The target was a DsrE/DsrF-like family protein from Alphaproteobacteria.

Target sequence: MMKIFSSLALVMGLMLSSVSSYAAEAASKTFVVITSESVETQGMALVLSLQALKNGSDVRILLCDHGGDIAKKDYQATPLQPLNATPQQLLKKAMSNGAKADVCALYLPNRGLGMDALIEGVSNAKPPQIGTYMADPSVRYFTF

Starting minibinder sequence: DAERRTMRRDARALLRRLRADEDADEKHIWALEYIIDFVNTAGFTEEELASQREHLDEIAAAVQ

Predicted complex (target, then binder):
Amino acid sequence: MMKIFSSLALVMGLMLSSVSSYAAEAASKTFVVITSESVETQGMALVLSLQALKNGSDVRILLCDHGGDIAKKDYQATPLQPLNATPQQLLKKAMSNGAKADVCALYLPNRGLGMDALIEGVSNAKPPQIGTYMADPSVRYFTF
Amino acid sequence: DAERRTMRRDARALLRRLRADEDADEKHIWALEYIIDFVNTAGFTEEELASQREHLDEIAAAVQ
């Protein structure tokens, strides 16, 4: 008489496990490195970052060399069409949408600048953490 | 805040019109989607908001 109840509980457990397994895939990881001094190239990298965010990707943005200029409080650029947006405005939008933005560890010290030169929300990259991220085979890399 | 509400309303109305128009220029649709998202976002200055207001008015004039 007890054997029938054991079989029913096993079936119920399998059905619940199947539903749980089906529910989730890890978000893709998009790593965007911006080095260019070209305002249009900077803008395109950030437009693509915004699209990756819209598609549910975890986005990390690393601003090196001239790309670090985008994060400076005194950054100036002619707005890009068709959005009428500067690269810095696109960066602020990406961060508000959950992107993590860092300047490269070399950026500030080679310019004699402190963190107070950067807009809110931009951090200073830690090379060991970037190295760990670069070693992750699930990360898709885009360099601009 | 009243400016953001007005911009959002005006941009949404124009976007609905352009999405129904098979001849609409996709760049205007993209720009209107950005404007709506922009005004929903904190942290932009009044100057940045005014620049996007001007752009919205330019699109509206262009698509009469």
């Amino acid at each position: 008489m007890m054997k029938i109840f054991s079989s029913l509980a096993l079936v119920m457990g399998l059905m619940l496990s199947s539903v749980s397994s089906y529910a989730a895939e890890a978000a893709s990881k998009t790593f965007v490195v911006i080095t260019s001094e070209s305002v249009e190239t900077q803008g395109m990298a950030l437009v693509l970052s915004l699209q990756a965010l819209k598609n549910g990707s975890d986005v990390r943005i690393l601003l090196c060399d001239h790309g670090g200029d985008i994060a400076k409080k005194d950054y100036q650029a002619t707005p890009l069409q068709p959005l009428n947006a500067t690269p810095q405005q696109l960066l602020k939008k990406a961060m508000s949408n959950g992107a993590k933005a860092d300047v490269c560890a070399l950026y500030l010290p080679n310019r004699g600048l402190g963190m107070d030169a950067l807009i809110e929300g931009v951090s200073n990259a830690k090379p060991p953490q970037i190295g760990t991220y670069m070693a992750d085979p699930s990360v898709r890399y885009f360099t601009f | 805040d009243a400016e953001r509400r007005t911009m959002r309303r005006d941009a949404r109305a124009l976007l609905r019109r352009l999405r129904a128009d098979e001849d609409a220029d996709e760049k205007h649709i993209w720009a209107l989607e950005y404007i709506i998202d922009f005004v929903n976002t904190a942290g932009f200055t009044e100057e940045e908001l005014a620049s996007q207001r001007e752009h919205l008015d330019e699109i509206a004039a262009a698509v009469q």

All structures and binding effects described here were predicted by computation, and none was measured in an experiment.

Round 1 assessed the Y34F/T41G/F44H/S51E variant, and its predicted binding was far weaker than that of the starting design, which remained the baseline. Originally, binder Tyr34 on helix 2 lay against target Leu83, Ala85 and Leu90. In the binder's following loop, Thr41 hydrogen-bonded to target Lys93 and Phe44 rested on target Gln89, Lys92 and Lys93, while Ser51 on helix 3 hydrogen-bonded to target Asn84. The variant could not be placed reliably on the target, and with so much changed, no single mutation could be blamed.

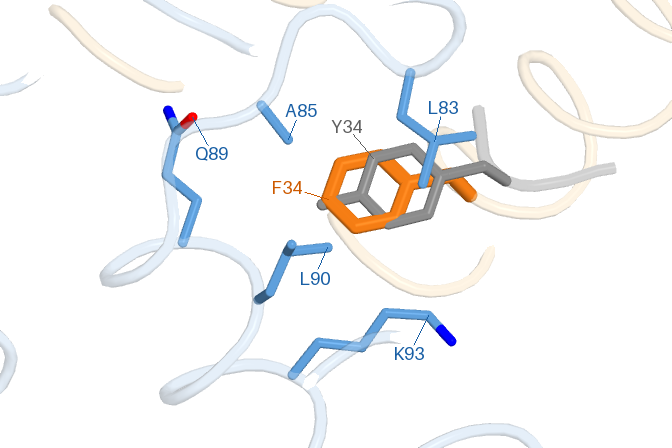
Y34F is shown near target Leu83, Ala85 and Leu90, with the old side chain gray, the new one orange and target residues blue. Dashes in these pictures mark polar contacts in a single prediction; the text counts only contacts that most of the models share.

In round 2, A31V/G43M/F44P/Q52M was predicted to be highly detrimental to binding, and the baseline stood. Binder Ala31 and Gly43 had only grazed the target, but Gln52 on helix 3 had hydrogen-bonded to the backbone of target Leu83 and Asn84. Methionine lacked the amide for that job, and proline at binder position 44 removed an aromatic ring while restricting the loop backbone. Either might explain why no convincing bound arrangement emerged.

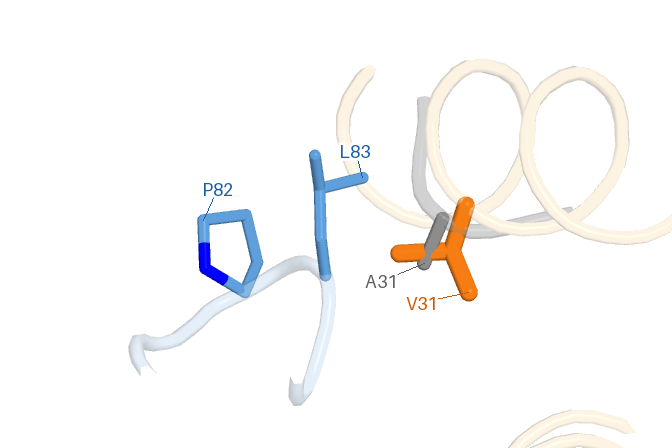
A31V is shown beside target Pro82 and Leu83.

The thing to know about A2E/R12E/K27D/T41D, in round 3, was that it left the modelled interaction about as strong as before, so the baseline was kept. Binder positions 2 and 12, on helix 1, had no lasting contact with the target in either form. Asp27 on helix 2 leaned on target Pro82, as lysine had. Binder Asp41 replaced threonine's contact with a salt bridge to target Lys93 and a hydrogen bond to target Ser96. These looked favorable but brought no net gain in this combination, perhaps because removing water from charged groups offset the benefit.

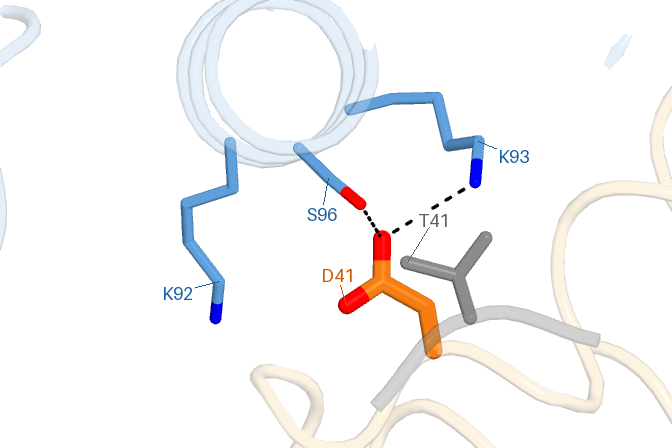
T41D is shown with target Lys92, Lys93 and Ser96.

Round 4 examined E22P/K27D/T41D/G43R, whose computed binding was stronger than the baseline's. Binder Gly43 had scarcely reached target Lys92. Arg43 lay along that lysine, hydrogen-bonded to it through the binder backbone, and formed further hydrogen bonds to target Ser96 and the backbone of target Glu120. Binder Asp27 and Asp41 repeated their round 3 contacts, Asp37 gained a hydrogen bond from its backbone to target Lys93, and loop position 22 stayed off the interface.

Since K27D and T41D had already appeared in a neutral variant, the long, polar arginine was the most plausible contributor. It was not isolated, however, and Pro22 might have helped by stiffening its loop. All four mutations entered the new baseline.

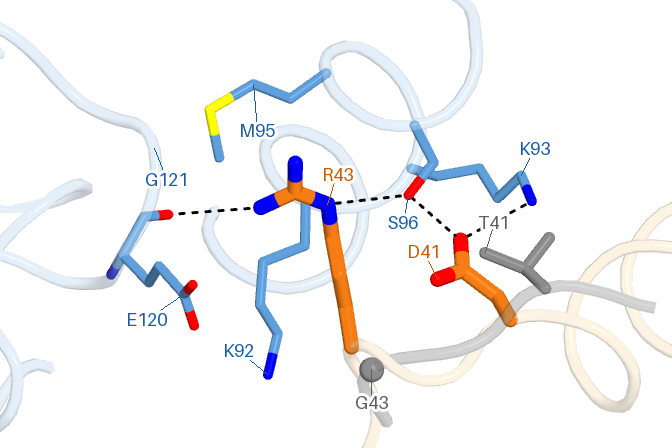
G43R and T41D are shown with target Lys92, Lys93, Ser96 and Glu120.

In round 5, E48H/Q52L was expected to harm binding severely and was dropped. Binder Glu48, on helix 3, had formed a salt bridge with target Lys92 and a hydrogen bond with target Gln89. Histidine offered no negative charge, and leucine could not reproduce the hydrogen bonding of binder Gln52 to the target backbone. Losing these polar links together probably left the helix poorly anchored, though no dependable complex was obtained to confirm it.

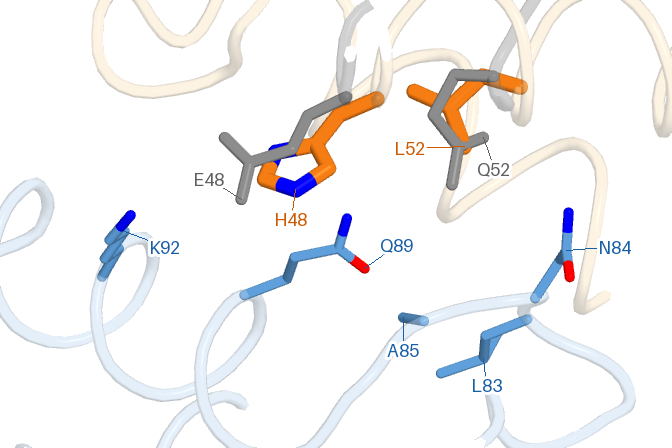
E48H and Q52L are shown with target Leu83, Asn84, Gln89 and Lys92.

D27F/A31V/Y34F/D41T, in round 6, greatly weakened the predicted interaction and was not kept. Returning binder position 41 to threonine removed the charge that had paired with target Lys93. On helix 2, positions 27 and 31 grew bulkier beside target Pro82, and Tyr34 lost its hydroxyl. Crowding and lost polar interactions were both possible causes, but the variant's placement was too uncertain to distinguish them.

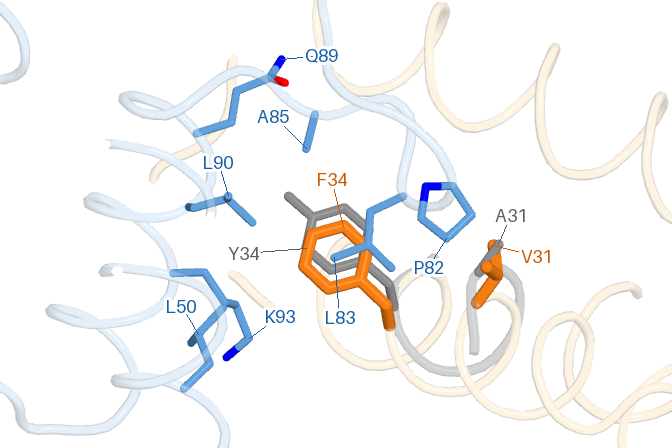
Y34F and A31V are shown with target Pro82, Leu83, Ala85 and Leu90.

The variant in round 7 was E48A/H55F, and its modelled binding fell far below the baseline, which stayed in place. Binder His55, on helix 3, had sat against target Leu83 and Asn84 and hydrogen-bonded to the backbone of target Pro82. Phenylalanine kept a ring but lacked its hydrogen-bonding nitrogens, and alanine at binder position 48 could not pair with target Lys92. As in round 5, stripping polar groups from helix 3 coincided with the loss of a well-defined complex.

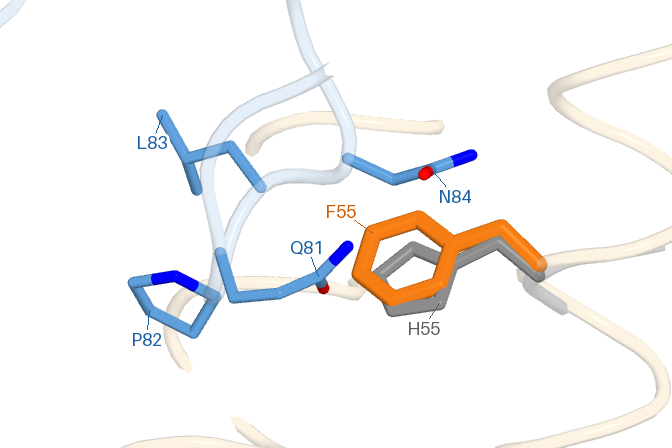
H55F is shown near target Pro82, Leu83 and Asn84, with the variant laid onto the earlier design's pose.

In round 8, D41N/R43Q/F44Y/Q52I was predicted to be very damaging to binding and was set aside. The binder loop lost both the negative charge facing target Lys93 and the arginine that reached target Glu120, while its aromatic ring gained a hydroxyl. Isoleucine also removed the amide of binder Gln52. The loop substitutions looked modest, but its interactions plausibly depended on charge and reach. No trustworthy bound structure was available to check this.

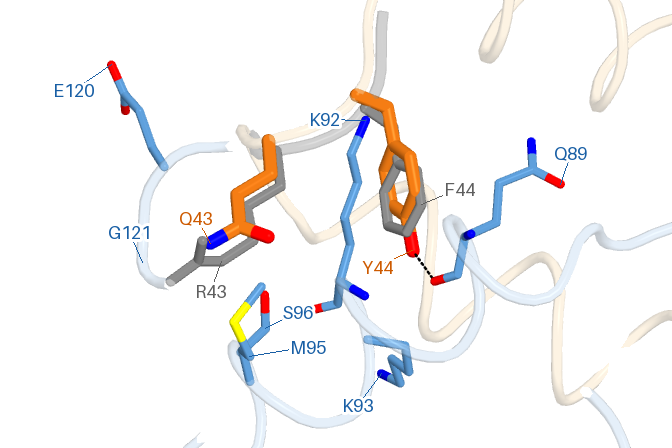
R43Q and F44Y are shown with target Gln89, Lys92, Lys93 and Glu120.

The point about round 9's D41N/R43P/F44L/Q52G was that it sharply weakened the computed interaction, leaving the baseline unchanged. Proline at binder position 43 could not span the distance to target Ser96 and Glu120, and leucine at 44 lacked the flat face that had covered the target's lysines. Glycine at 52 removed the side chain and may also have loosened helix 3. The binder found no settled position on the target.

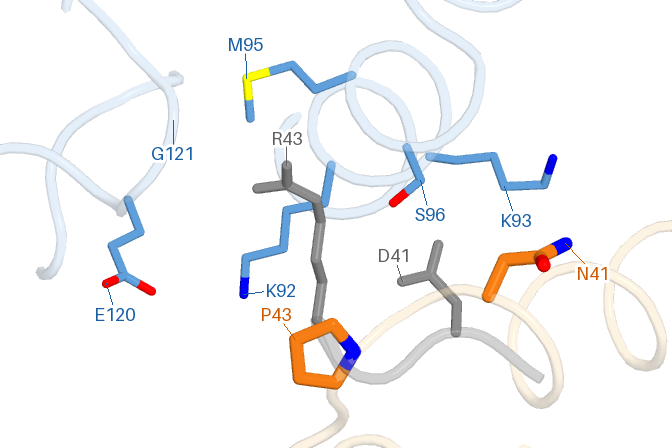
R43P and D41N are shown with target Lys92, Lys93, Ser96 and Glu120.

Round 10 assessed D27F/W30F/Y34K/D37W, all on helix 2, and predicted binding was much weaker than the baseline's. Binder Trp30 had nestled against target Val47, Pro82 and Leu83, sharing a hydrophobic patch with binder Tyr34. The mutations shrank one ring and replaced the other with a charged chain, probably a poor match for that surface. Binder Asp37 also lost the carboxylate that had paired with target Lys93. The variant gave no clear binding mode and was discarded.

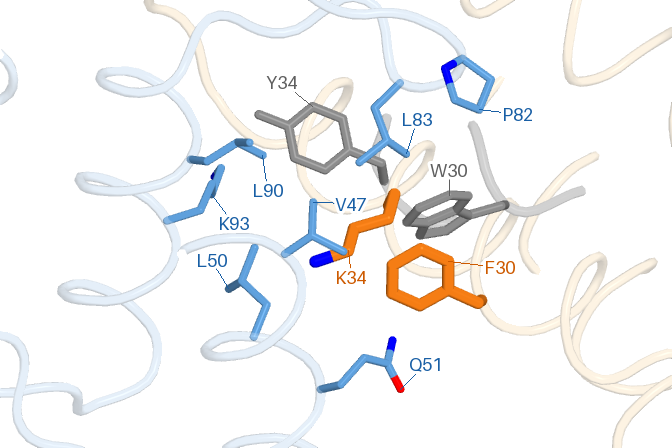
Y34K and W30F are shown with target Val47, Pro82, Leu83 and Leu90.

In round 11, D41E/F44L was computed to be strongly detrimental and was not carried forward. Binder Glu41 kept the hydrogen bond to target Ser96 and touched target Lys92, but lost the salt bridge to Lys93. Binder Leu44 merely brushed target Lys92, where phenylalanine had also covered Gln89 and Lys93. Binder Arg43 and Gln52 lost their hydrogen bonds to the backbones of target Glu120 and Leu83, respectively.

New contacts, from binder Phe38 to target Gln89 and Lys93 and from binder Arg43 to target Met95, did not compensate. Preserving charge and hydrophobicity was apparently insufficient when side-chain length and shape changed.

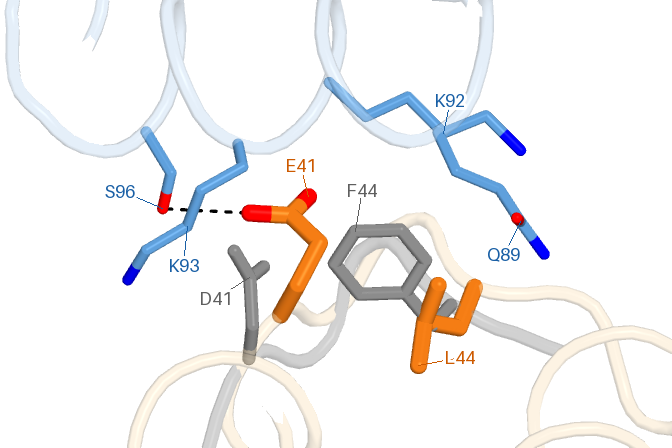
D41E and F44L are shown with target Gln89, Lys92, Lys93 and Ser96.

D25S/F38V, in round 12, strengthened the predicted interaction, and both mutations joined the baseline. Binder Phe38, on helix 2, had made no steady contact in the previous baseline, whereas the smaller valine settled against target Lys93. Binder Arg43 added contact with target Met95, although binder Asp37 gave up its salt bridge to target Lys93. Valine may have let the helix and adjoining loop fit more comfortably. Loop position 25 remained out of contact, but an indirect contribution from serine could not be excluded.

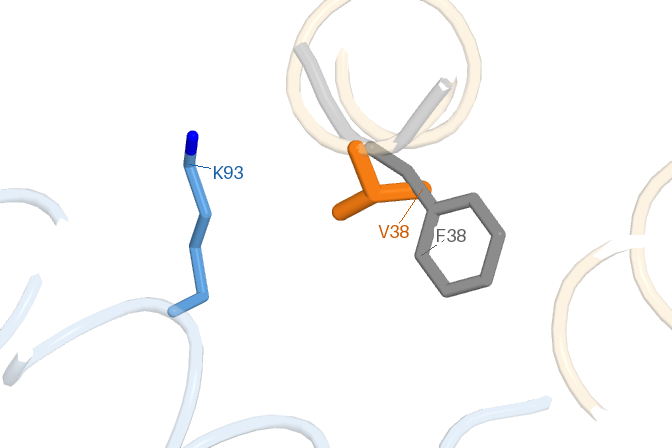
F38V is shown beside target Lys93.

Round 13 examined F44M/E48F, whose modelled binding was far weaker than that of the updated baseline, so neither mutation was kept. Binder Met44 touched only target Lys93. Binder Phe48 lay against target Gln89 and Lys92 but could not form glutamate's salt bridge, and binder Arg43 lost its hold on that lysine as well. Binder Asp37 traded its backbone hydrogen bond to target Lys93 for a salt bridge. Nonpolar contact seemed a poor substitute for the polar network around target Lys92.

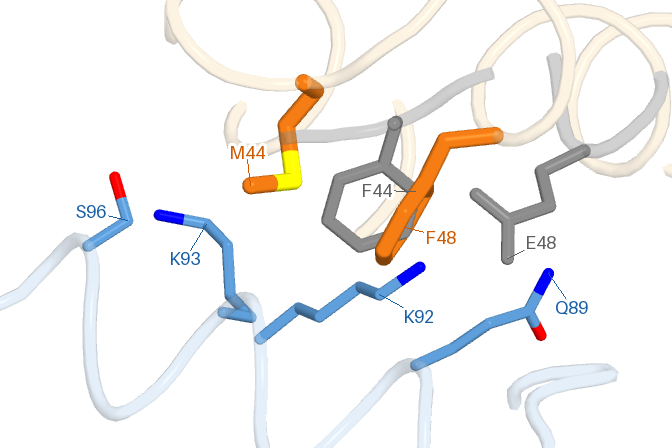
F44M and E48F are shown with target Gln89, Lys92 and Lys93.

In round 14, D37Y/D41W was expected to impair binding badly, and the baseline held. Both binder aspartates had engaged target Lys93, Asp37 through close contact and its backbone, and Asp41 through a salt bridge. Large aromatic residues removed the complementary charge and probably crowded the site, although the complex was too uncertain to show this.

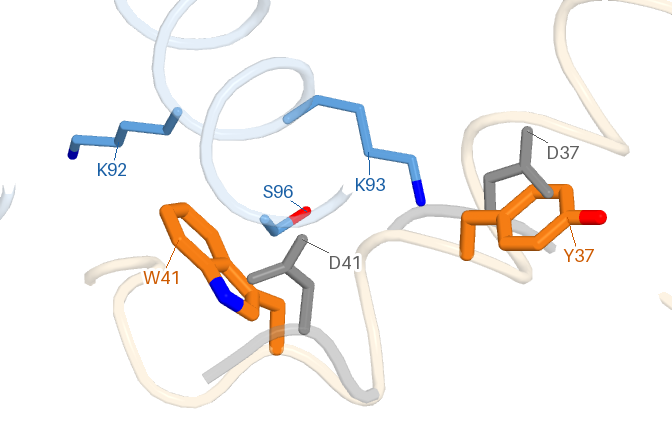
D41W and D37Y are shown with target Lys92, Lys93 and Ser96.

The thing to know about A31V/Y34L/S51G/H55T, in round 15, was that it drastically weakened the predicted interaction, so it was dropped. Binder Tyr34 and His55 had both rested on target Leu83, and binder Ser51 had hydrogen-bonded to target Asn84. Removing both rings and the serine hydroxyl likely undermined the grip on this target loop, while valine added bulk beside it. No reliable bound geometry was found.

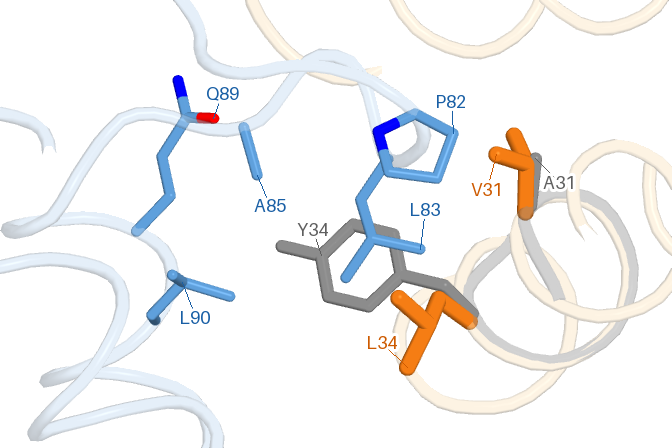
Y34L and A31V are shown near target Pro82, Leu83 and Leu90, with the variant laid onto the earlier design's pose.

Round 16 assessed D1S/Y34F, and its computed binding was weaker than that of the baseline, which was retained. Binder position 1 made no lasting contact in either form, and Phe34 touched target Leu83, Ala85 and Leu90 just as tyrosine had. The differences appeared at target Lys93, which lost its salt bridge with binder Asp41, its contact with Val38 and its hydrogen bond to the Asp37 backbone, gaining only a salt bridge with Asp37. The tyrosine hydroxyl may have helped organize that region, but position 34's own contacts did not explain the decline.

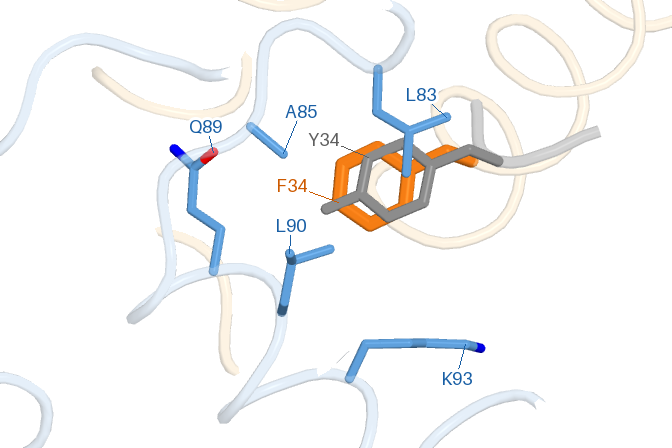
Y34F is shown with target Leu83, Ala85, Leu90 and Lys93.

The best design overall came from round 12. It carried E22P/D25S/K27D/F38V/T41D/G43R, had a confidently modelled interface, and was predicted to bind far better than the starting design.

Final sequence: DAERRTMRRDARALLRRLRADPDASEDHIWALEYIIDVVNDARFTEEELASQREHLDEIAAAVQ

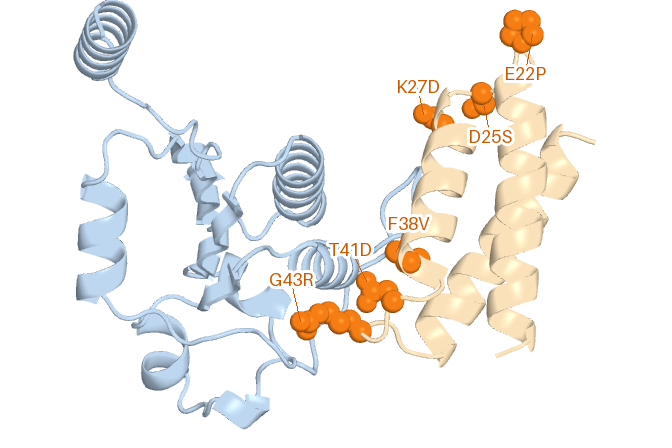
The whole final complex is shown with the target pale blue, the binder pale orange and side chains that differ from the start as orange spheres.

Taken together, the predictions favored a binder that engaged three neighboring features of the target. The hydrophobic patch of target Val47, Pro82, Leu83, Ala85 and Leu90 suited large aromatics, binder Trp30 and Tyr34, with tyrosine apparently preferred to phenylalanine. The target loop around Asn84 suited the polar binder residues Ser51, Gln52 and His55. The stretch from target Gln89 to Ser96 suited acidic binder residues at 37, 41 and 48, a compact valine at 38, phenylalanine at 44, and an arginine at 43 long enough to reach the backbone of target Glu120.

The predictions disfavored variants that put aromatics in place of those acids, removed polar groups from helix 3, enlarged binder Ala31, or replaced binder Tyr34 or Phe44, even with similar residues. Because every round combined mutations, these preferences were better supported for groups of positions than for any single one.